The target is a T20D4.11-like domain-containing protein from the nematode Caenorhabditis nigoni.

Target sequence: MLDSKLLKFSMAIEFPECRDKMESNKTACFENWDPFPDALDEEKDEKKKEELKKDGCKNYFGKDKCLKKFITETCSEKEWQRFHDHFISYGNFFLSCDFKDV

Starting design, a 90-residue minibinder: SKEEVKRIIREMIRKLRRGEMSAREARERLREILREYMDVDELVLDVVIDLILLEAEGPRGIFRRPYEKLVERAPEKVREFVREVLEDLQ

The two are predicted to dock like this:
Amino acid sequence: MLDSKLLKFSMAIEFPECRDKMESNKTACFENWDPFPDALDEEKDEKKKEELKKDGCKNYFGKDKCLKKFITETCSEKEWQRFHDHFISYGNFFLSCDFKDV
Amino acid sequence: SKEEVKRIIREMIRKLRRGEMSAREARERLREILREYMDVDELVLDVVIDLILLEAEGPRGIFRRPYEKLVERAPEKVREFVREVLEDLQ
Repeated sequence: MLDSKLLKFSMAIEFPECRDKMESNKTACFENWDPFPDALDEEKDEKKKEELKKDGCKNYFGKDKCLKKFITETCSEKEWQRFHDHFISYGNFFLSCDFKDV
Repeated sequence: SKEEVKRIIREMIRKLRRGEMSAREARERLREILREYMDVDELVLDVVIDLILLEAEGPRGIFRRPYEKLVERAPEKVREFVREVLEDLQ
């Protein structure tokens, strides 16, 4: 029926070649990538929880955005942008991150 | 029903693993089934669908854990459903 021009992005369908390359070229940046840390769900102190959320949002794509460099060099800038936009929507929705500076 | 939906999804995963169904075909069928079964935001449906498709690729996919973590932030009904679907796979 309605065919969105902004086709839904699926890691299994629209990203398989890049994903395979990323798996073949494993780096510490990607292996340590934890955008939704367990500590966020377990922390009960509201001040500490907010600090964890801010840190998670700031480092959503790894320290110093190392994931941007990894994906751009392993695949392409275009595939990085698709990956970026995809996970930004999840971060906005599930973590309430404000990604104006990311 | 819940049990029928789980059975259909598990069979889709098995077909995907055997190469008898394409991932694109499965995504479309999953979207139809889950929209009818669940009344949640489309982003929640997308996470569940992607996790199911990644599960079909095998137990060690490098993107499964982020999606598992995303599901943990979904409503309890969704979390329970996903757990049940995935735990009975062999």

The site is largely helical. It includes the target's aromatic F30, W33, F83, F87, Y90, F93 and F94, the stretch from S10 to E14, and charged residues such as R19 and D34. All structures and binding effects described here are computed, not measured. Each mutant is made from, and compared with, the best design so far, called the incumbent.

## Mutant 1: V47->L

V47, in the binder's third helix, packs against the target's Y90 and F94. After V47->L, predicted binding improves, and the mutant becomes the incumbent. Leucine keeps both contacts, and hydrogen bonds to Y90 appear from the backbone at binder positions 46 and 47 and from D50. The longer side chain probably fits this aromatic surface better.

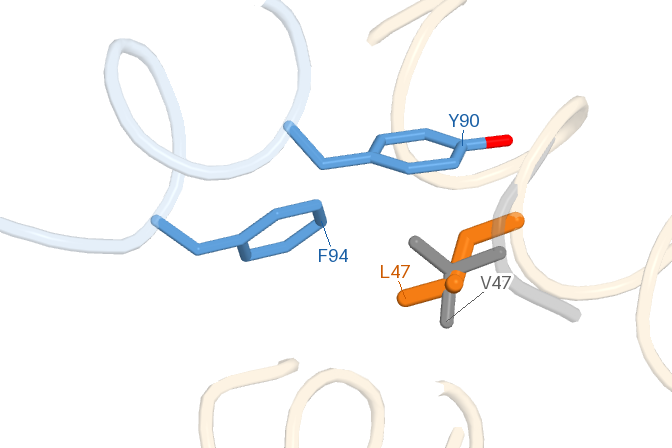
V47->L beside the target's Y90 and F94, with the old side chain gray, the new one orange and target residues blue. Throughout, dashed lines are the polar contacts of just the one model drawn; only those that persist from model to model count as bonds in the text.

## Mutant 2: M12->I

M12, in the binder's first helix, has no lasting contact with the target. For this variant, the predicted affinity declines. Isoleucine makes no contact either, and small shifts elsewhere do not explain the loss. Methionine stays.

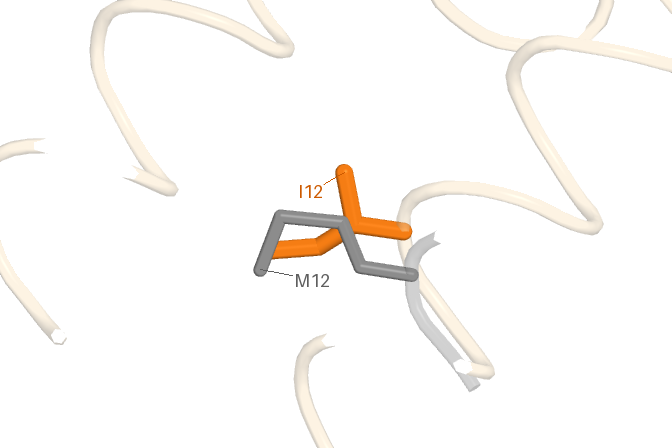
M12->I, with no target residue near enough to draw.

## Mutant 3: R73->K

R73, in the binder's fourth helix, forms a salt bridge with the target's D41 and lies against F94 and L95. R73->K makes for a worse binder in the prediction, so arginine is retained. Lysine keeps the same partners, leaving the cause unclear, though arginine's broad, flat tip may cover them better.

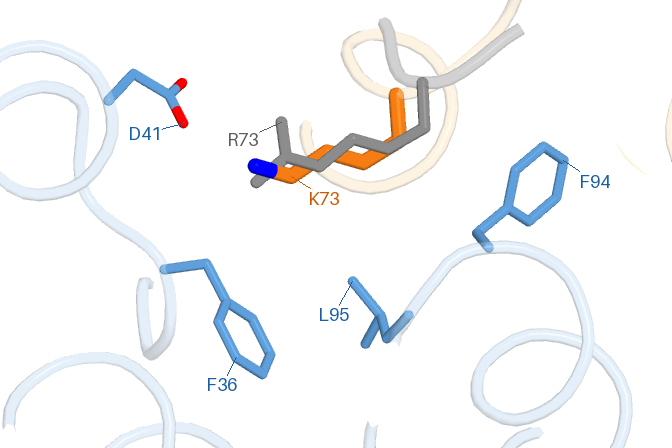
R73->K with the target's F36, D41, F94 and L95.

## Mutant 4: Y67->F

Y67, in the same helix, hydrogen-bonds to the target's H86 and packs against H86, F87 and Y90. If Y67->F is introduced, binding is expected to weaken. Phenylalanine touches F9, F87 and Y90 but loses H86, suggesting that the hydroxyl helps anchor the ring. Tyrosine stays.

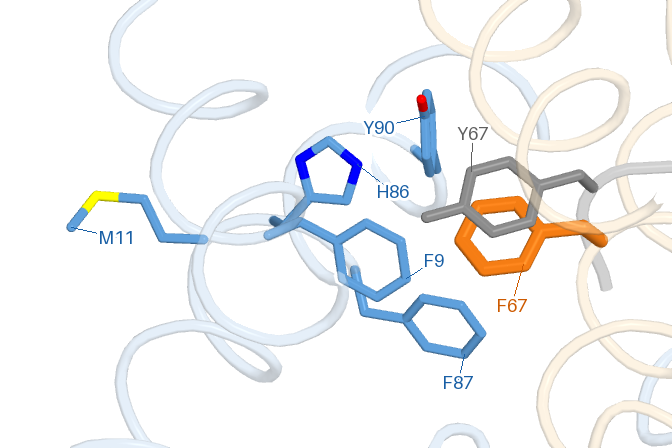
Y67->F among the target's F9, M11, H86, F87 and Y90.

## Mutant 5: V44->H

The binder's V44, in the third helix, rests on the target's F93 and F94. Computed binding after V44->H is reduced, and the incumbent stands. Histidine still reaches both rings, but its larger, more polar side chain probably suits this oily patch less well.

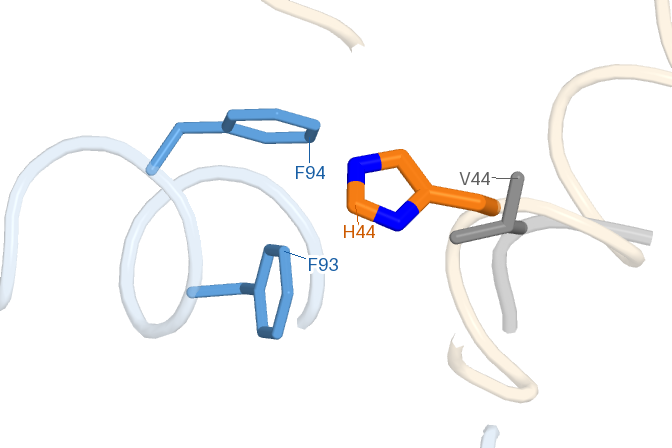
V44->H against the target's F93 and F94.

## Mutant 6: L43->D/F63->M

The binder's L43, in the third helix, touches the target's Y90 and F93. F63, in the fourth, sits among M11, R19, M22, F30 and F83. For the double mutant, the predicted affinity declines, and neither substitution is kept.

Aspartate gains salt bridges to the target's K5 and K8 but loses Y90. Methionine keeps F30 and F83 while trading its other partners for A12 and F87. Lost packing may outweigh the new charge pairs, but neither substitution can be blamed individually.

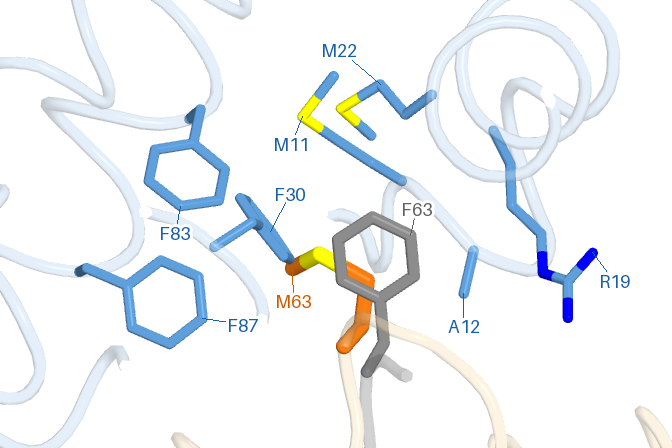
F63->M among the target's M11, A12, R19, M22, F30, F83 and F87.

## Mutant 7: V44->Q

Here the valine resting on the target's F93 and F94 becomes glutamine. V44->Q makes for a much worse predicted binder and is discarded. Glutamine touches only F93, and the binder's R24 and R27 lose their packing on the target's I13. Together with histidine, this suggests that position 44 needs a compact, nonpolar side chain.

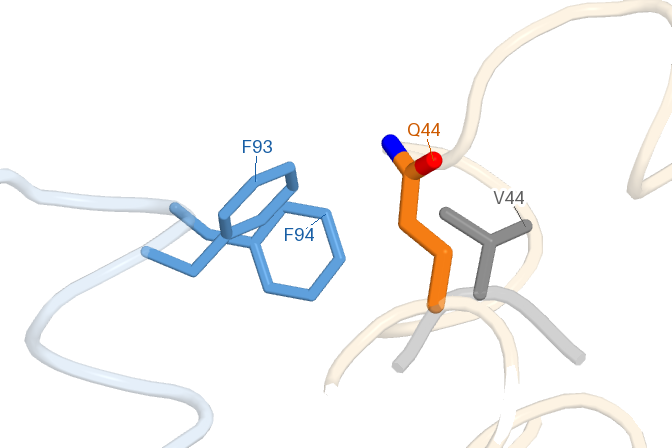
V44->Q beside the target's F93 and F94.

## Mutant 8: E42->F

E42, in the binder's third helix, makes no persistent target contact. With E42->F, binding is expected to stay about the same, so the incumbent remains. Phenylalanine reaches the target's L6, and the binder's R31 and D46 pick up contacts around L6 and L7. These peripheral additions apparently contribute little.

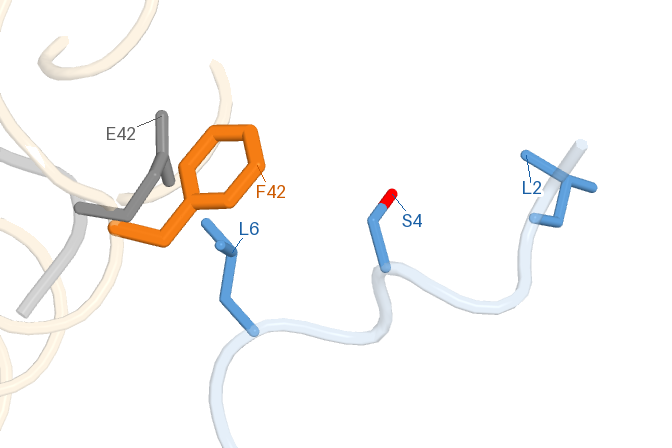
E42->F near the target's L2, S4 and L6.

## Mutant 9: F63->L

This time the binder's F63, nestled among the target's M11, R19, M22, F30 and F83, changes alone. Modelled binding after F63->L is reduced. Leucine holds on to only M11 and F30. The large ring seems to fill this pocket better, consistent with the methionine-containing mutant, and phenylalanine stays.

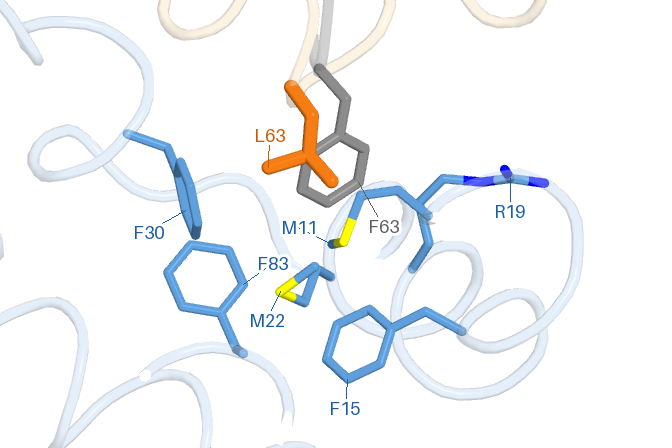
F63->L among the target's M11, F15, R19, M22, F30 and F83.

## Mutant 10: P66->Q

P66, in the binder's fourth helix, packs against the target's W33 and F87. For the P66->Q variant, the predicted affinity improves, making it the new incumbent. Glutamine gives up F87 but still lies against W33 and hydrogen-bonds to its backbone, while the binder's F63 also gains contact with W33. The new bond probably helps, as may removing a proline from a helix.

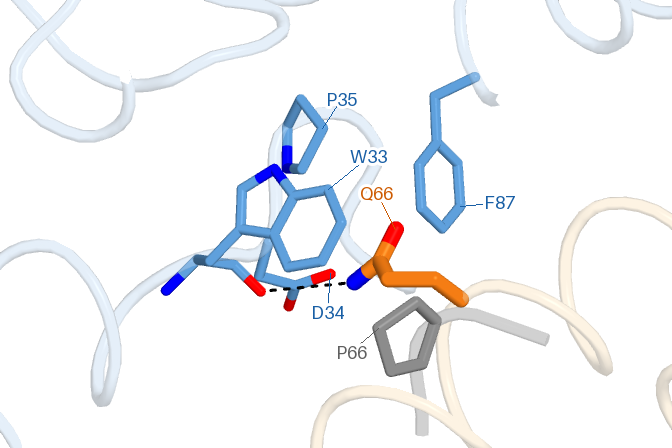
P66->Q with the target's W33, D34, P35 and F87.

## Mutant 11: M12->I/L45->I

Neither M12 in the binder's first helix nor L45 in its third is in regular contact with the target. The pair makes for an essentially unchanged binder in the prediction and is not adopted. Neither isoleucine engages the target. Since M12->I alone scored worse, L45->I may compensate, although the incumbent has changed in between.

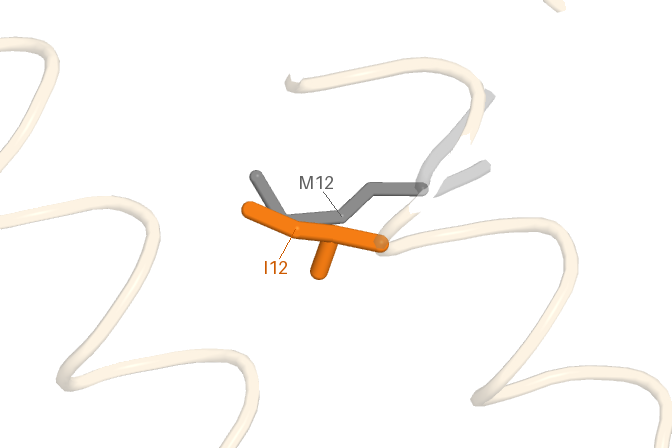
M12->I, shown without target residues because none lies close enough.

## Mutant 12: P59->D

P59 lies in the loop before the binder's fourth helix and has no stable target contact. If P59->D is introduced, binding is predicted to weaken, so proline stays. Aspartate forms a salt bridge with the target's R19, but the backbone hydrogen bonds to Y90 disappear, as does the contact between the binder's V44 and the target's F94. Proline may hold the loop in a shape that seats the neighboring helices.

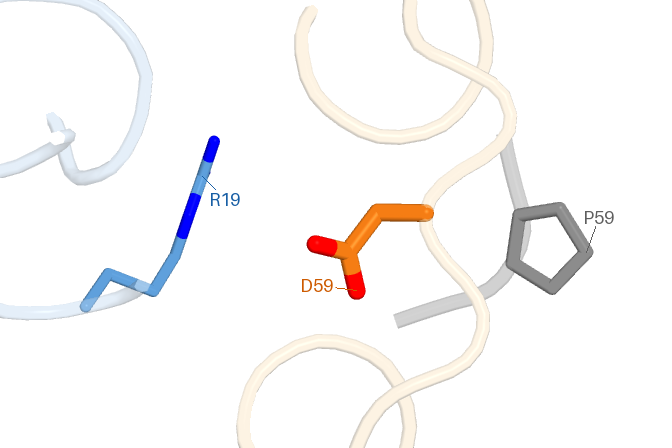
P59->D beside the target's R19.

## Mutant 13: R65->N

R65, in the binder's fourth helix, forms a salt bridge with the target's D34. Predicted binding after R65->N is about the same, and the incumbent is kept. Asparagine loses the bridge, and the binder's K69 loses a hydrogen bond to the backbone of the target's F36. The bridge seems dispensable, perhaps because water competes for such charges.

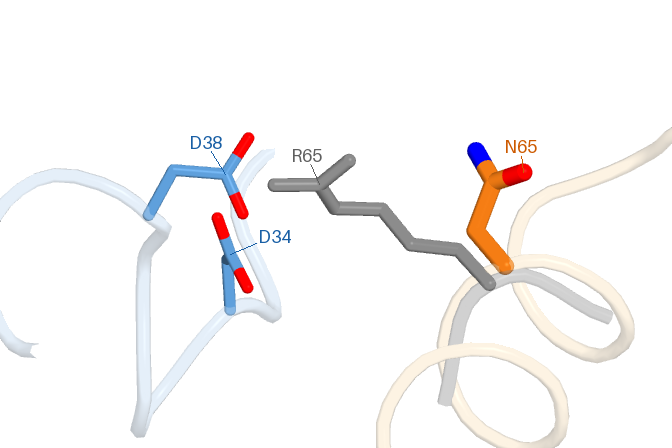
R65->N near the target's D34 and D38.

## Mutant 14: L45->I/R64->F

The binder's L45 and R64, in the third and fourth helices, both lack sustained target contacts. For this variant, the computed affinity improves, and both substitutions enter the incumbent.

Neither new side chain engages the target. Elsewhere, the binder's Q66 gains a hydrogen bond to the target's D34, while contacts from D50 to the target's S10 and from L70 to its F94 lapse. The contacts offer no clear explanation. An effect on the binder's own packing is possible, but neither substitution is tested alone.

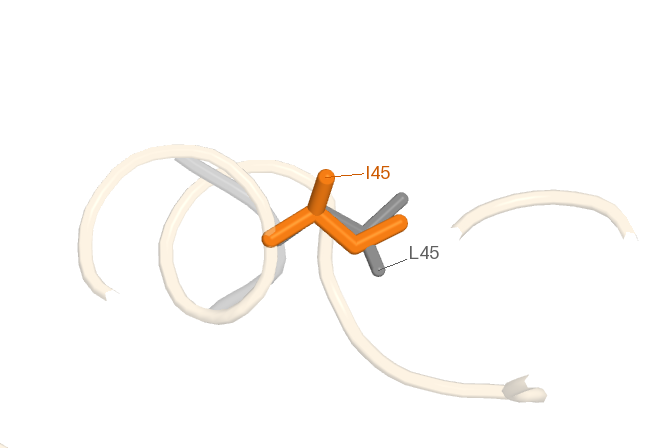
L45->I, with no target residue within drawing range.

## Mutant 15: D50->E

D50, in the binder's third helix, hydrogen-bonds to the target's Y90. D50->E makes for a far worse predicted binder and is dropped. Glutamate leaves Y90 to hydrogen-bond with the target's S10 and the backbone of M11 and A12. The backbone bond from the binder's D46 to Y90 also disappears. The charge is unchanged, so the extra length probably disrupts the arrangement around Y90.

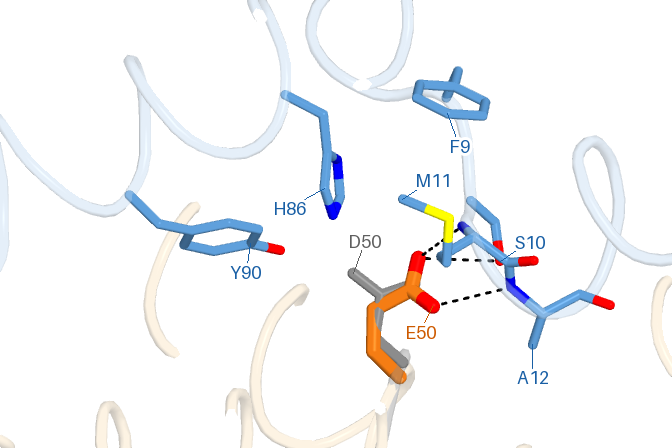
D50->E among the target's F9, S10, M11, A12, H86 and Y90.

## Mutant 16: I62->N

I62, in the binder's fourth helix, packs against the target's F30 and E31. With I62->N, binding is expected to weaken sharply, so isoleucine stays. Asparagine still touches F30, and backbone-mediated hydrogen bonds form with E23 and F30. These probably cannot repay the loss of a hydrophobic side chain against the aromatic ring.

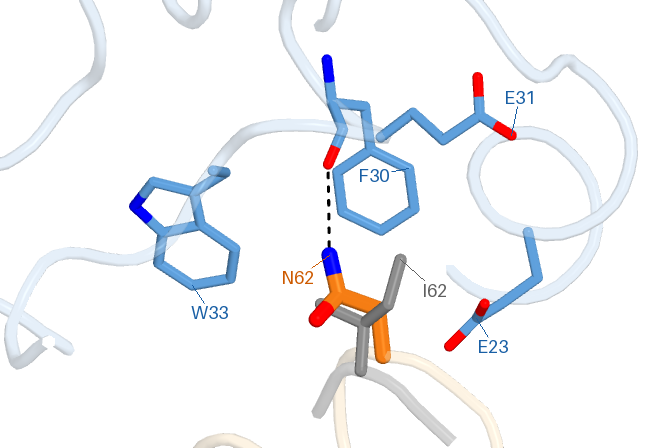
I62->N with the target's E23, F30, E31 and W33.

## The resulting design

The best design carries L45->I/V47->L/R64->F/P66->Q. It is predicted to bind far better than the starting design, and its interface is modelled with confidence.

Final sequence: SKEEVKRIIREMIRKLRRGEMSAREARERLREILREYMDVDELVIDLVIDLILLEAEGPRGIFFRQYEKLVERAPEKVREFVREVLEDLQ

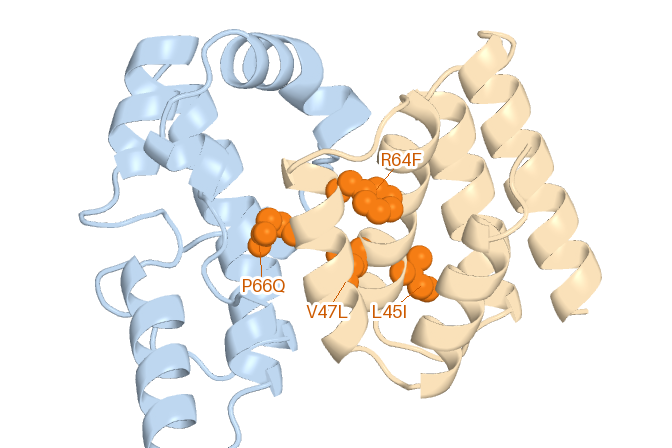
The final complex, with the target pale blue, the binder pale orange and side chains that differ from the start as orange spheres.

The predictions favor hydrophobic coverage of two aromatic regions on the target. Against Y90, F93 and F94, the binder does best with a compact valine at 44 and leucine at 47, alongside L43. Around F30, they favor isoleucine at 62 and a full phenylalanine ring at 63.

The preferred polar groups have a specific reach: a short aspartate at 50 for the target's Y90, glutamine at 66 for W33 and D34, and a tyrosine hydroxyl at 67 for H86. Arginine is preferred to lysine at 73. Away from direct contact, the predictions favor keeping the binder's M12 and P59 and pairing I45 with F64.

They argue against polar side chains at 44 or 62, a smaller one at 63 and a longer acid at 50. Added salt bridges or hydrogen bonds bring no predicted gain in these mutants when they come at the expense of hydrophobic packing at 44 or 62, or of the bonds to the target's Y90.